Design review of a minibinder against the molybdopterin synthase catalytic subunit

The target was the catalytic subunit of molybdopterin synthase, an enzyme of molybdenum cofactor biosynthesis.

Target sequence: MSIHVDVTDAVLDPVTALDHCSAPGHGAADLFIGRVRDINLGRQVLAVSYDLHAVLCRNVFSEICAEARQQWGEGIHLWLAHRHGRLEVGEASVIAAASSRHRDESFKACRYLVEQMKHRAPIWKQEHYFDGDSEWVKGHALCGGSGDR

Its site combined helical surfaces, carrying L56, N59, E67, H119 and R120, with strand residues including Y50, D51 and I123 to K125.

Starting binder, 77 residues: MKKKVAVLRPDPKGEVYLREIEFTDDGEVIKRVIPIDEVSKDHPLYKSFMTLISEEDLKELVKRMRELAKKGVVEPI

Folding the sequences together gives this model.
Amino acid sequence: MSIHVDVTDAVLDPVTALDHCSAPGHGAADLFIGRVRDINLGRQVLAVSYDLHAVLCRNVFSEICAEARQQWGEGIHLWLAHRHGRLEVGEASVIAAASSRHRDESFKACRYLVEQMKHRAPIWKQEHYFDGDSEWVKGHALCGGSGDR
Amino acid sequence: MKKKVAVLRPDPKGEVYLREIEFTDDGEVIKRVIPIDEVSKDHPLYKSFMTLISEEDLKELVKRMRELAKKGVVEPI
């Protein structure tokens, strides 16, 4: 299958995405990995929790992938997956990948997947900061809110 | 006309909107913002969005968005 979309609580594997995004006639592949960073708005981040509406996400991801094929070729391979649940710093929250005959299409398709997902998908995140109160380190209430896109 | 999509989003006050976004060569433009409680089922933006979700799931999603936005602990990616 040329398109793979998923939402999952499992660890995302970039090698699986690159294996999907290959074909004998594809001279190019591109991969994007979004990872939890250790800082947000000047505050130290312990973890990020992602919540999402799974059915709508899959349908939105599929629509985005179909649009990318229409724009850059029906033969391209596409992979778009987002993880949900609590992720530690350094863990991948999203993997997007594309492969195509030549590099221009794979660059454009991969970027399209990421940008459209961020604009359209029902995915929310909650930052868990270290500099809250000490009970936050134990995982109770923390005030969310991030200006990061 | 490039691409127009319907997107459901809360605002910081906990209101939930159906948002029309147009993507062009120059970037994205938010064309229309309609409160989800005020949009007609016949509205083209609503019809477009409802190709992606059932009415039952929409009600649950709106309730969840209101709860999350009121708590202030979750943001869109």

Each round changed the template, meaning the best design so far. All structures and outcomes came from comparing computed models of the complex, and none was measured.

Round 1 made L52F and I53M in the binder, which were predicted to be very harmful to binding. Both original residues had rested against target L56, and binder L52 had also contacted target N59. The variant could not be placed reliably, so its contacts offered no explanation.

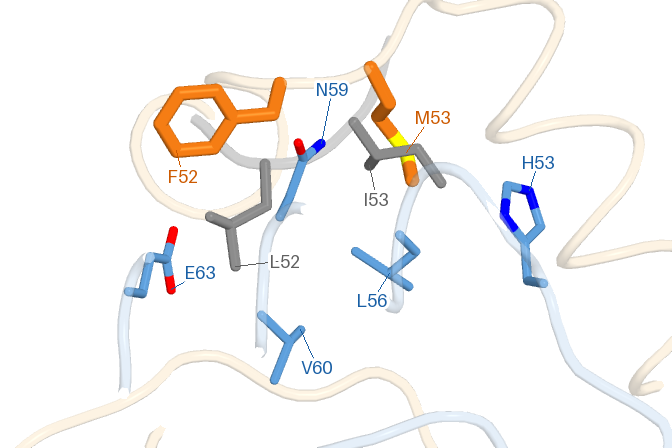
L52F and I53M near target L56 and N59, with old side chains gray, new ones orange and target residues blue. Dashes in these pictures mark polar contacts in a single prediction; a bond that most other predictions lack is treated as absent in the text.

Carrying F23Y, I53T and I77W in round 2, the binder was expected to attach much less firmly. Y23 kept the contacts with target Q116, H119 and R120, and W77 kept the backbone hydrogen bond to target I123 while adding a bond to H82. However, the smaller, polar T53 scarcely reached target L56, and binder F49 lost that contact too. Uncovering this leucine may have contributed to the loss.

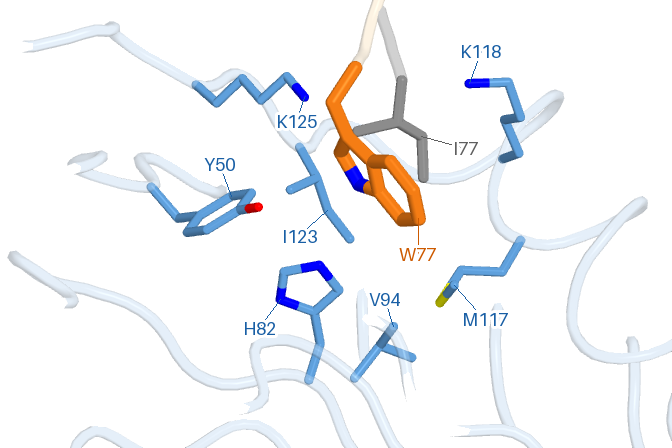
I77W among target Y50, H82, M117, I123 and K125.

In round 3, calculations indicated that R9E, F23M and V73I disfavored complex formation. Binder R9 had hydrogen-bonded to the backbone of target H119 and A121, whereas glutamate, which cannot donate such bonds, found no stable partner. M23 retained the neighbors of F23, and I73 left target Q126 and only grazed W136. The binder shifted, and its I77 came away from target Y50 and I123.

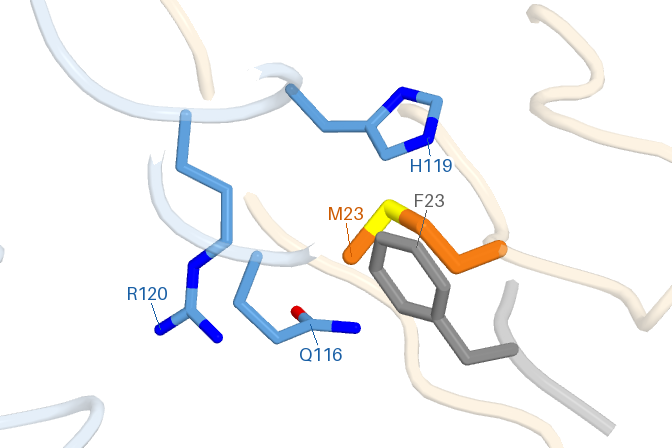
F23M beside target Q116, H119 and R120.

For the binder carrying F49W, L52K and E75Q in round 4, predicted association was strongly disfavored relative to the template. F49 and L52 had covered target L56, and the E75 backbone had paired with target K125. No dependable pose emerged, so it was only an inference that added bulk and charge suited the leucine patch poorly.

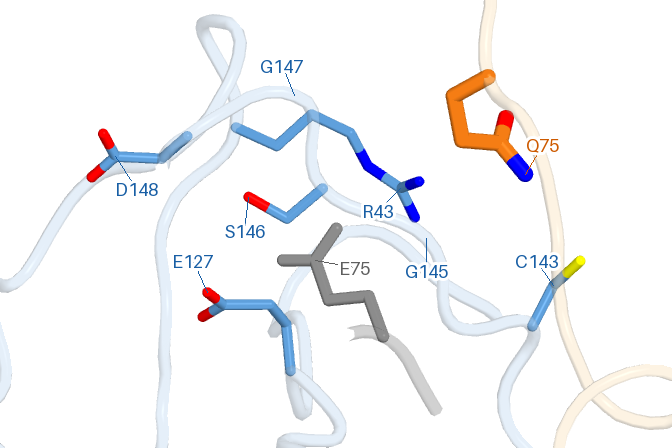
E75Q laid onto the template's pose, with target R43, E127 and C143.

Round 5 paired F23N with V73H, an affinity-reducing combination in the model. The F23 ring had lain across target Q116, H119 and R120, while the small, polar N23 offered just a hydrogen bond to Q116. H73 exchanged target Q126 for backbone bonds at K138 and G139. The new polar contacts apparently did not make up for the lost packing.

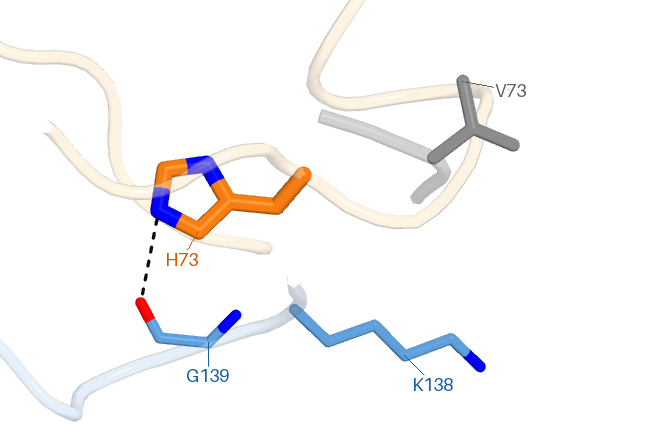
V73H near target K138 and G139, with the old binder laid onto the new pose.

With L52F, E75D and I77Y in round 6, the binder was predicted to hold the target far less firmly. F52 and Y77 preserved the earlier contacts and added target E63 and H82, respectively. D75 lost the backbone bond to target K125 and lay against K138 and G139 instead. These differences did not readily explain so large a decline.

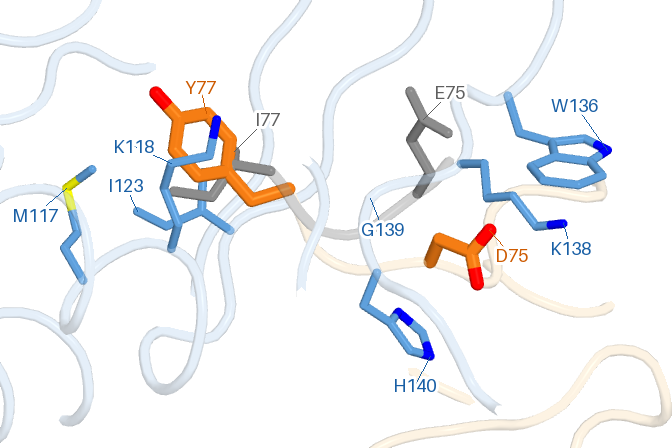
I77Y and E75D with target M117, K118, I123, K138 and G139.

In round 7, K3R and L52I were computed to be highly detrimental to binding. R3 kept the salt bridge to target E67 and added hydrogen bonds to Y112 and Q116, though its positive charge still sat near target R120. I52 stayed on target L56 and moved its other packing from N59 to E63. No clear cause emerged, and additional hydrogen bonds were evidently no guarantee of improvement.

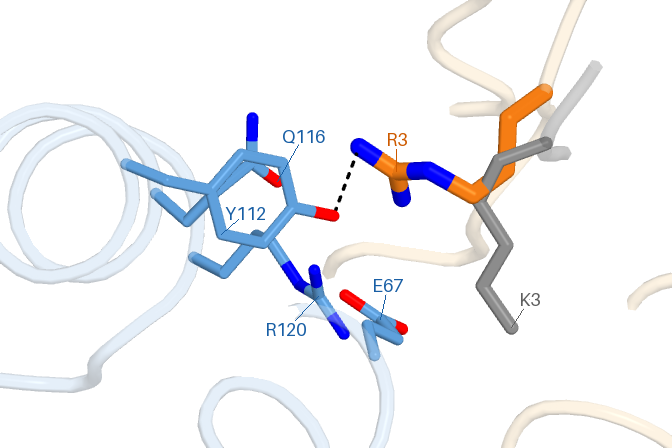
K3R among target E67, Y112, Q116 and R120.

Round 8 introduced D57R and I77R, and the binder was expected to attach much more weakly. R57 remained against target H53 and also reached V55. I77 had nestled among target Y50, M117, K118 and I123, but R77 made no lasting contact and the binder moved. That largely nonpolar pocket was probably a poor home for a charged side chain.

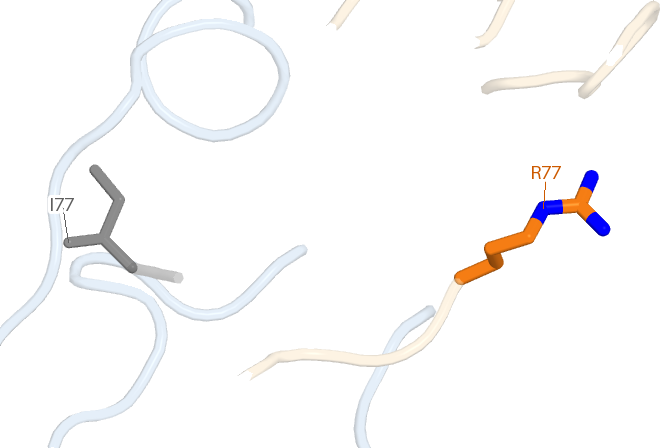
I77R, with the old binder laid onto the new pose.

Calculations for round 9 indicated that V7F and F23L worked against complex formation. F7 added target H119 to its existing contact with R120, but L23 only skimmed the surface and no longer reached target H119. As in round 5, a larger side chain at binder position 23 seemed to have covered this helix better.

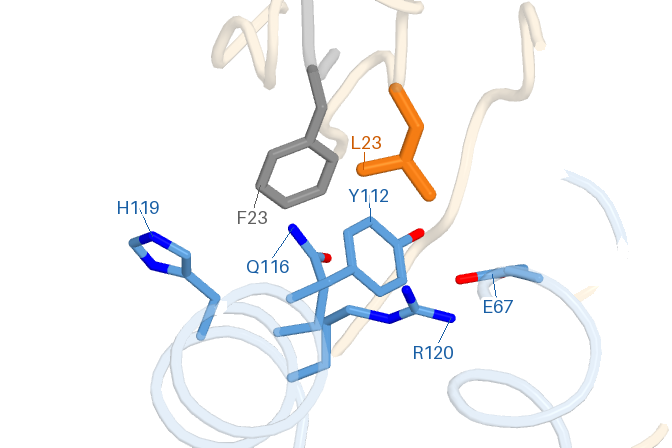
F23L with target E67, Y112, Q116, H119 and R120.

With V7E and R64S in round 10, modelled association fell far below that of the template. V7 had packed against target R120, and R64 had formed a salt bridge with target D51. Glutamate beside an arginine might have looked attractive, but no trustworthy pose was obtained, and the effects of the two changes could not be separated.

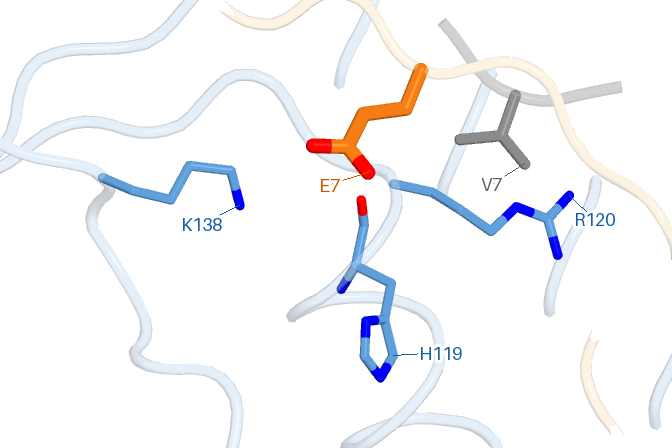
V7E near target H119, R120 and K138.

Round 11 combined R9A and G72N, which reduced predicted affinity. N72 reached target E135 and W136, where glycine had made no stable contact, but A9 lost the bonds to the backbone of target H119 and A121. As in round 3, the binder shifted and its I77 lost the backbone bond to target I123, suggesting that R9 helped hold the whole pose in place.

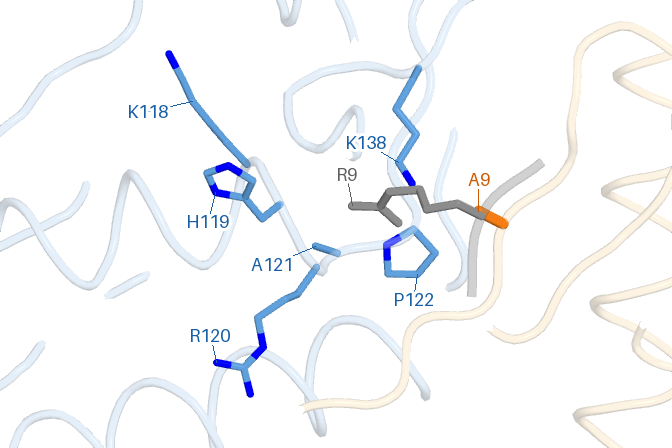
R9A beside target K118 through P122.

With V7I and R64I in round 12, the binder held the target less firmly in the model. I7 packed on target R120 as valine had, while I64 gave up the salt bridge to target D51 and gained nothing in return. That unreplaced contact seemed the likelier cause. The starting design was still the template.

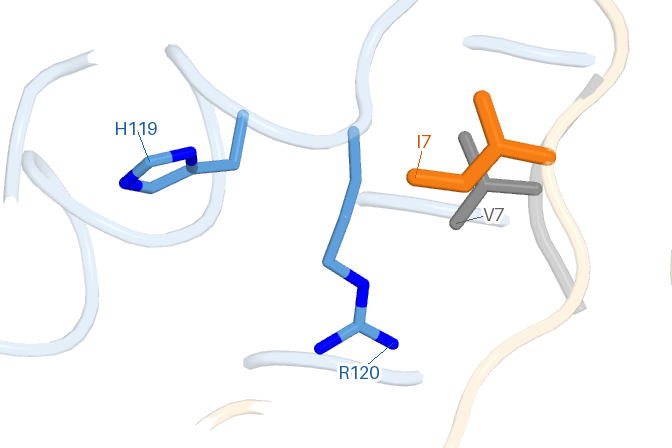
V7I beside target H119 and R120.

In round 13, K3V, E28K and R64M were predicted to be beneficial for binding. V3 still touched target E67, giving up the salt bridge but removing a positive charge near target R120. K28 both packed on and hydrogen-bonded to target H119, where E28 had only packed. M64 replaced the salt bridge to target D51 with packing on target D51, L52 and W124. Long, flexible methionine plausibly reached a surface that the branched isoleucine of round 12 had not, although no change was tested alone. All three were carried into the new template.

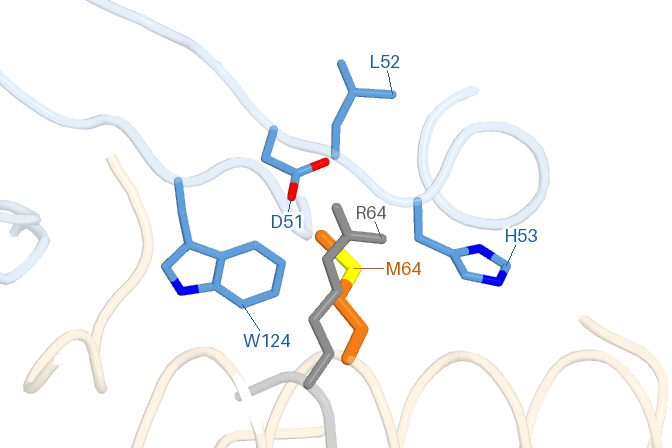
R64M with target D51, L52, H53 and W124.

Carrying K4R and A6P in round 14, the binder was expected to attach more firmly. Both positions lay in its first strand and had no steady contact with the target before or after, and binder L52 even lost its packing on target N59. The contacts did not explain the gain. Proline restricts the backbone and might have adjusted the strand presenting binder V5, V7 and R9, but that was conjecture. Both changes joined the template.

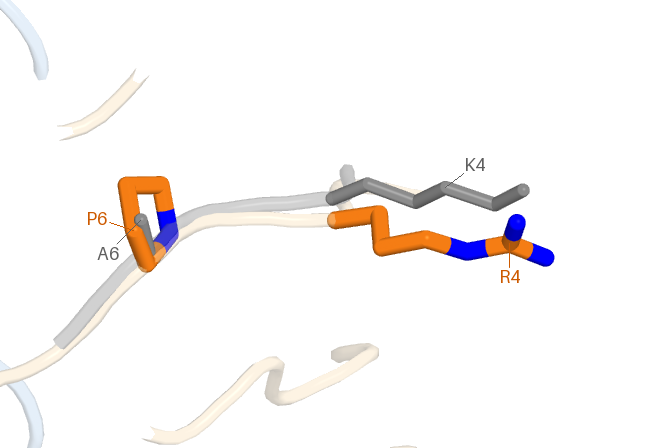
K4R and A6P in the binder.

For round 15, calculations indicated that L52R, I53A and E75I strongly disfavored complex formation. R52 formed a salt bridge with target E63 but left L56, which the short binder A53 hardly reached. I75 packed on target W124, which E75 had only brushed. The pose shifted, separating binder F49 from target L56, V3 from target E67 and R9 from target A121. As in round 2, exposing the target's leucine probably cost more than the new contacts returned.

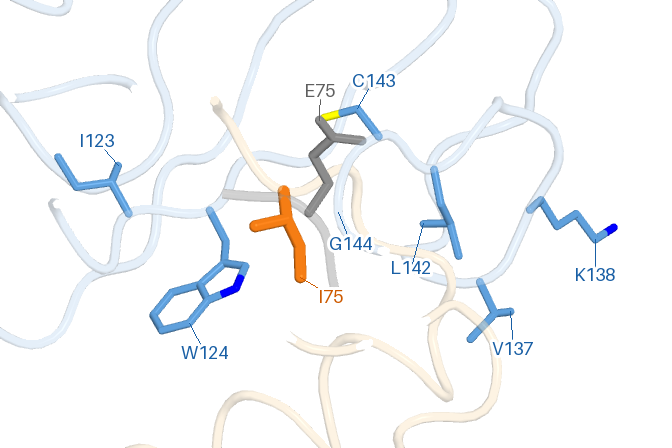
E75I near target I123, W124, V137 and K138.

For the binder carrying V3K and E75F in round 16, predicted association was disfavored relative to the template. K3 restored both the salt bridge to target E67 and the like charge near R120. F75 settled against target W124, while binder I77 lost its packing on target Y50 and M117. Either renewed repulsion or the disturbed pocket could have been responsible.

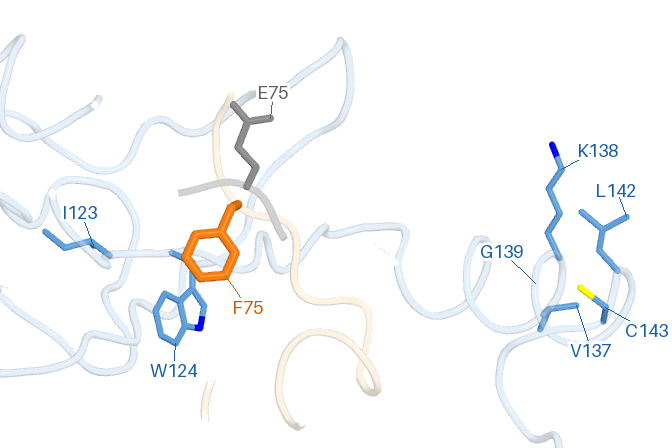
E75F near target I123, W124, V137 and K138.

The best design came from round 14. It carried K3V, K4R, A6P, E28K and R64M, had a confidently modelled interface, and was predicted to bind far better than the start.

Final sequence: MKVRVPVLRPDPKGEVYLREIEFTDDGKVIKRVIPIDEVSKDHPLYKSFMTLISEEDLKELVKMMRELAKKGVVEPI

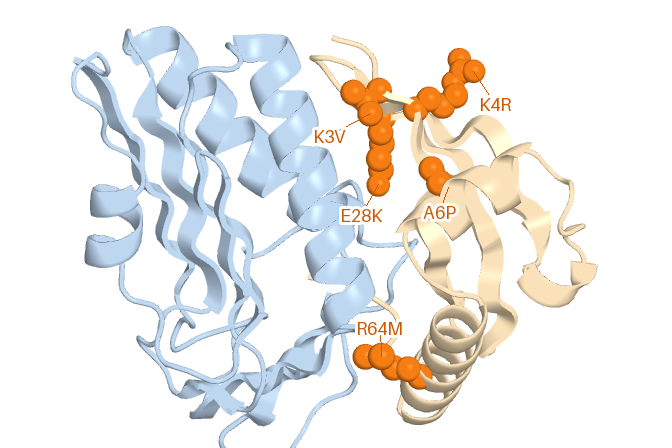
The final complex, with the target pale blue, the binder pale orange and side chains that differ from the start as orange spheres.

Because changes always came in groups, preferences at single positions remained inferences. The predictions favored a binder that covered target L56 with hydrophobic F49, L52 and I53, laid V5 and V7 against target R120, and spanned target Q116, H119 and R120 with the F23 ring. They favored arginine at binder position 9 to bond with the target backbone, and isoleucine at position 77 to fill the pocket by target Y50 and M117 while pairing with the I123 backbone. The preferred design also placed neutral V3 by target E67, K28 on target H119, and nonpolar M64, M65, L68 and V73 around target W124, with R4 and P6 out of direct contact.

The predictions went against combinations that removed binder R9, replaced F23 or L52, shortened I53, put a charge or an aromatic ring at position 77, left position 64 without a partner, or returned a positive charge to position 3. New hydrogen bonds and salt bridges generally did not compensate when nonpolar packing was lost.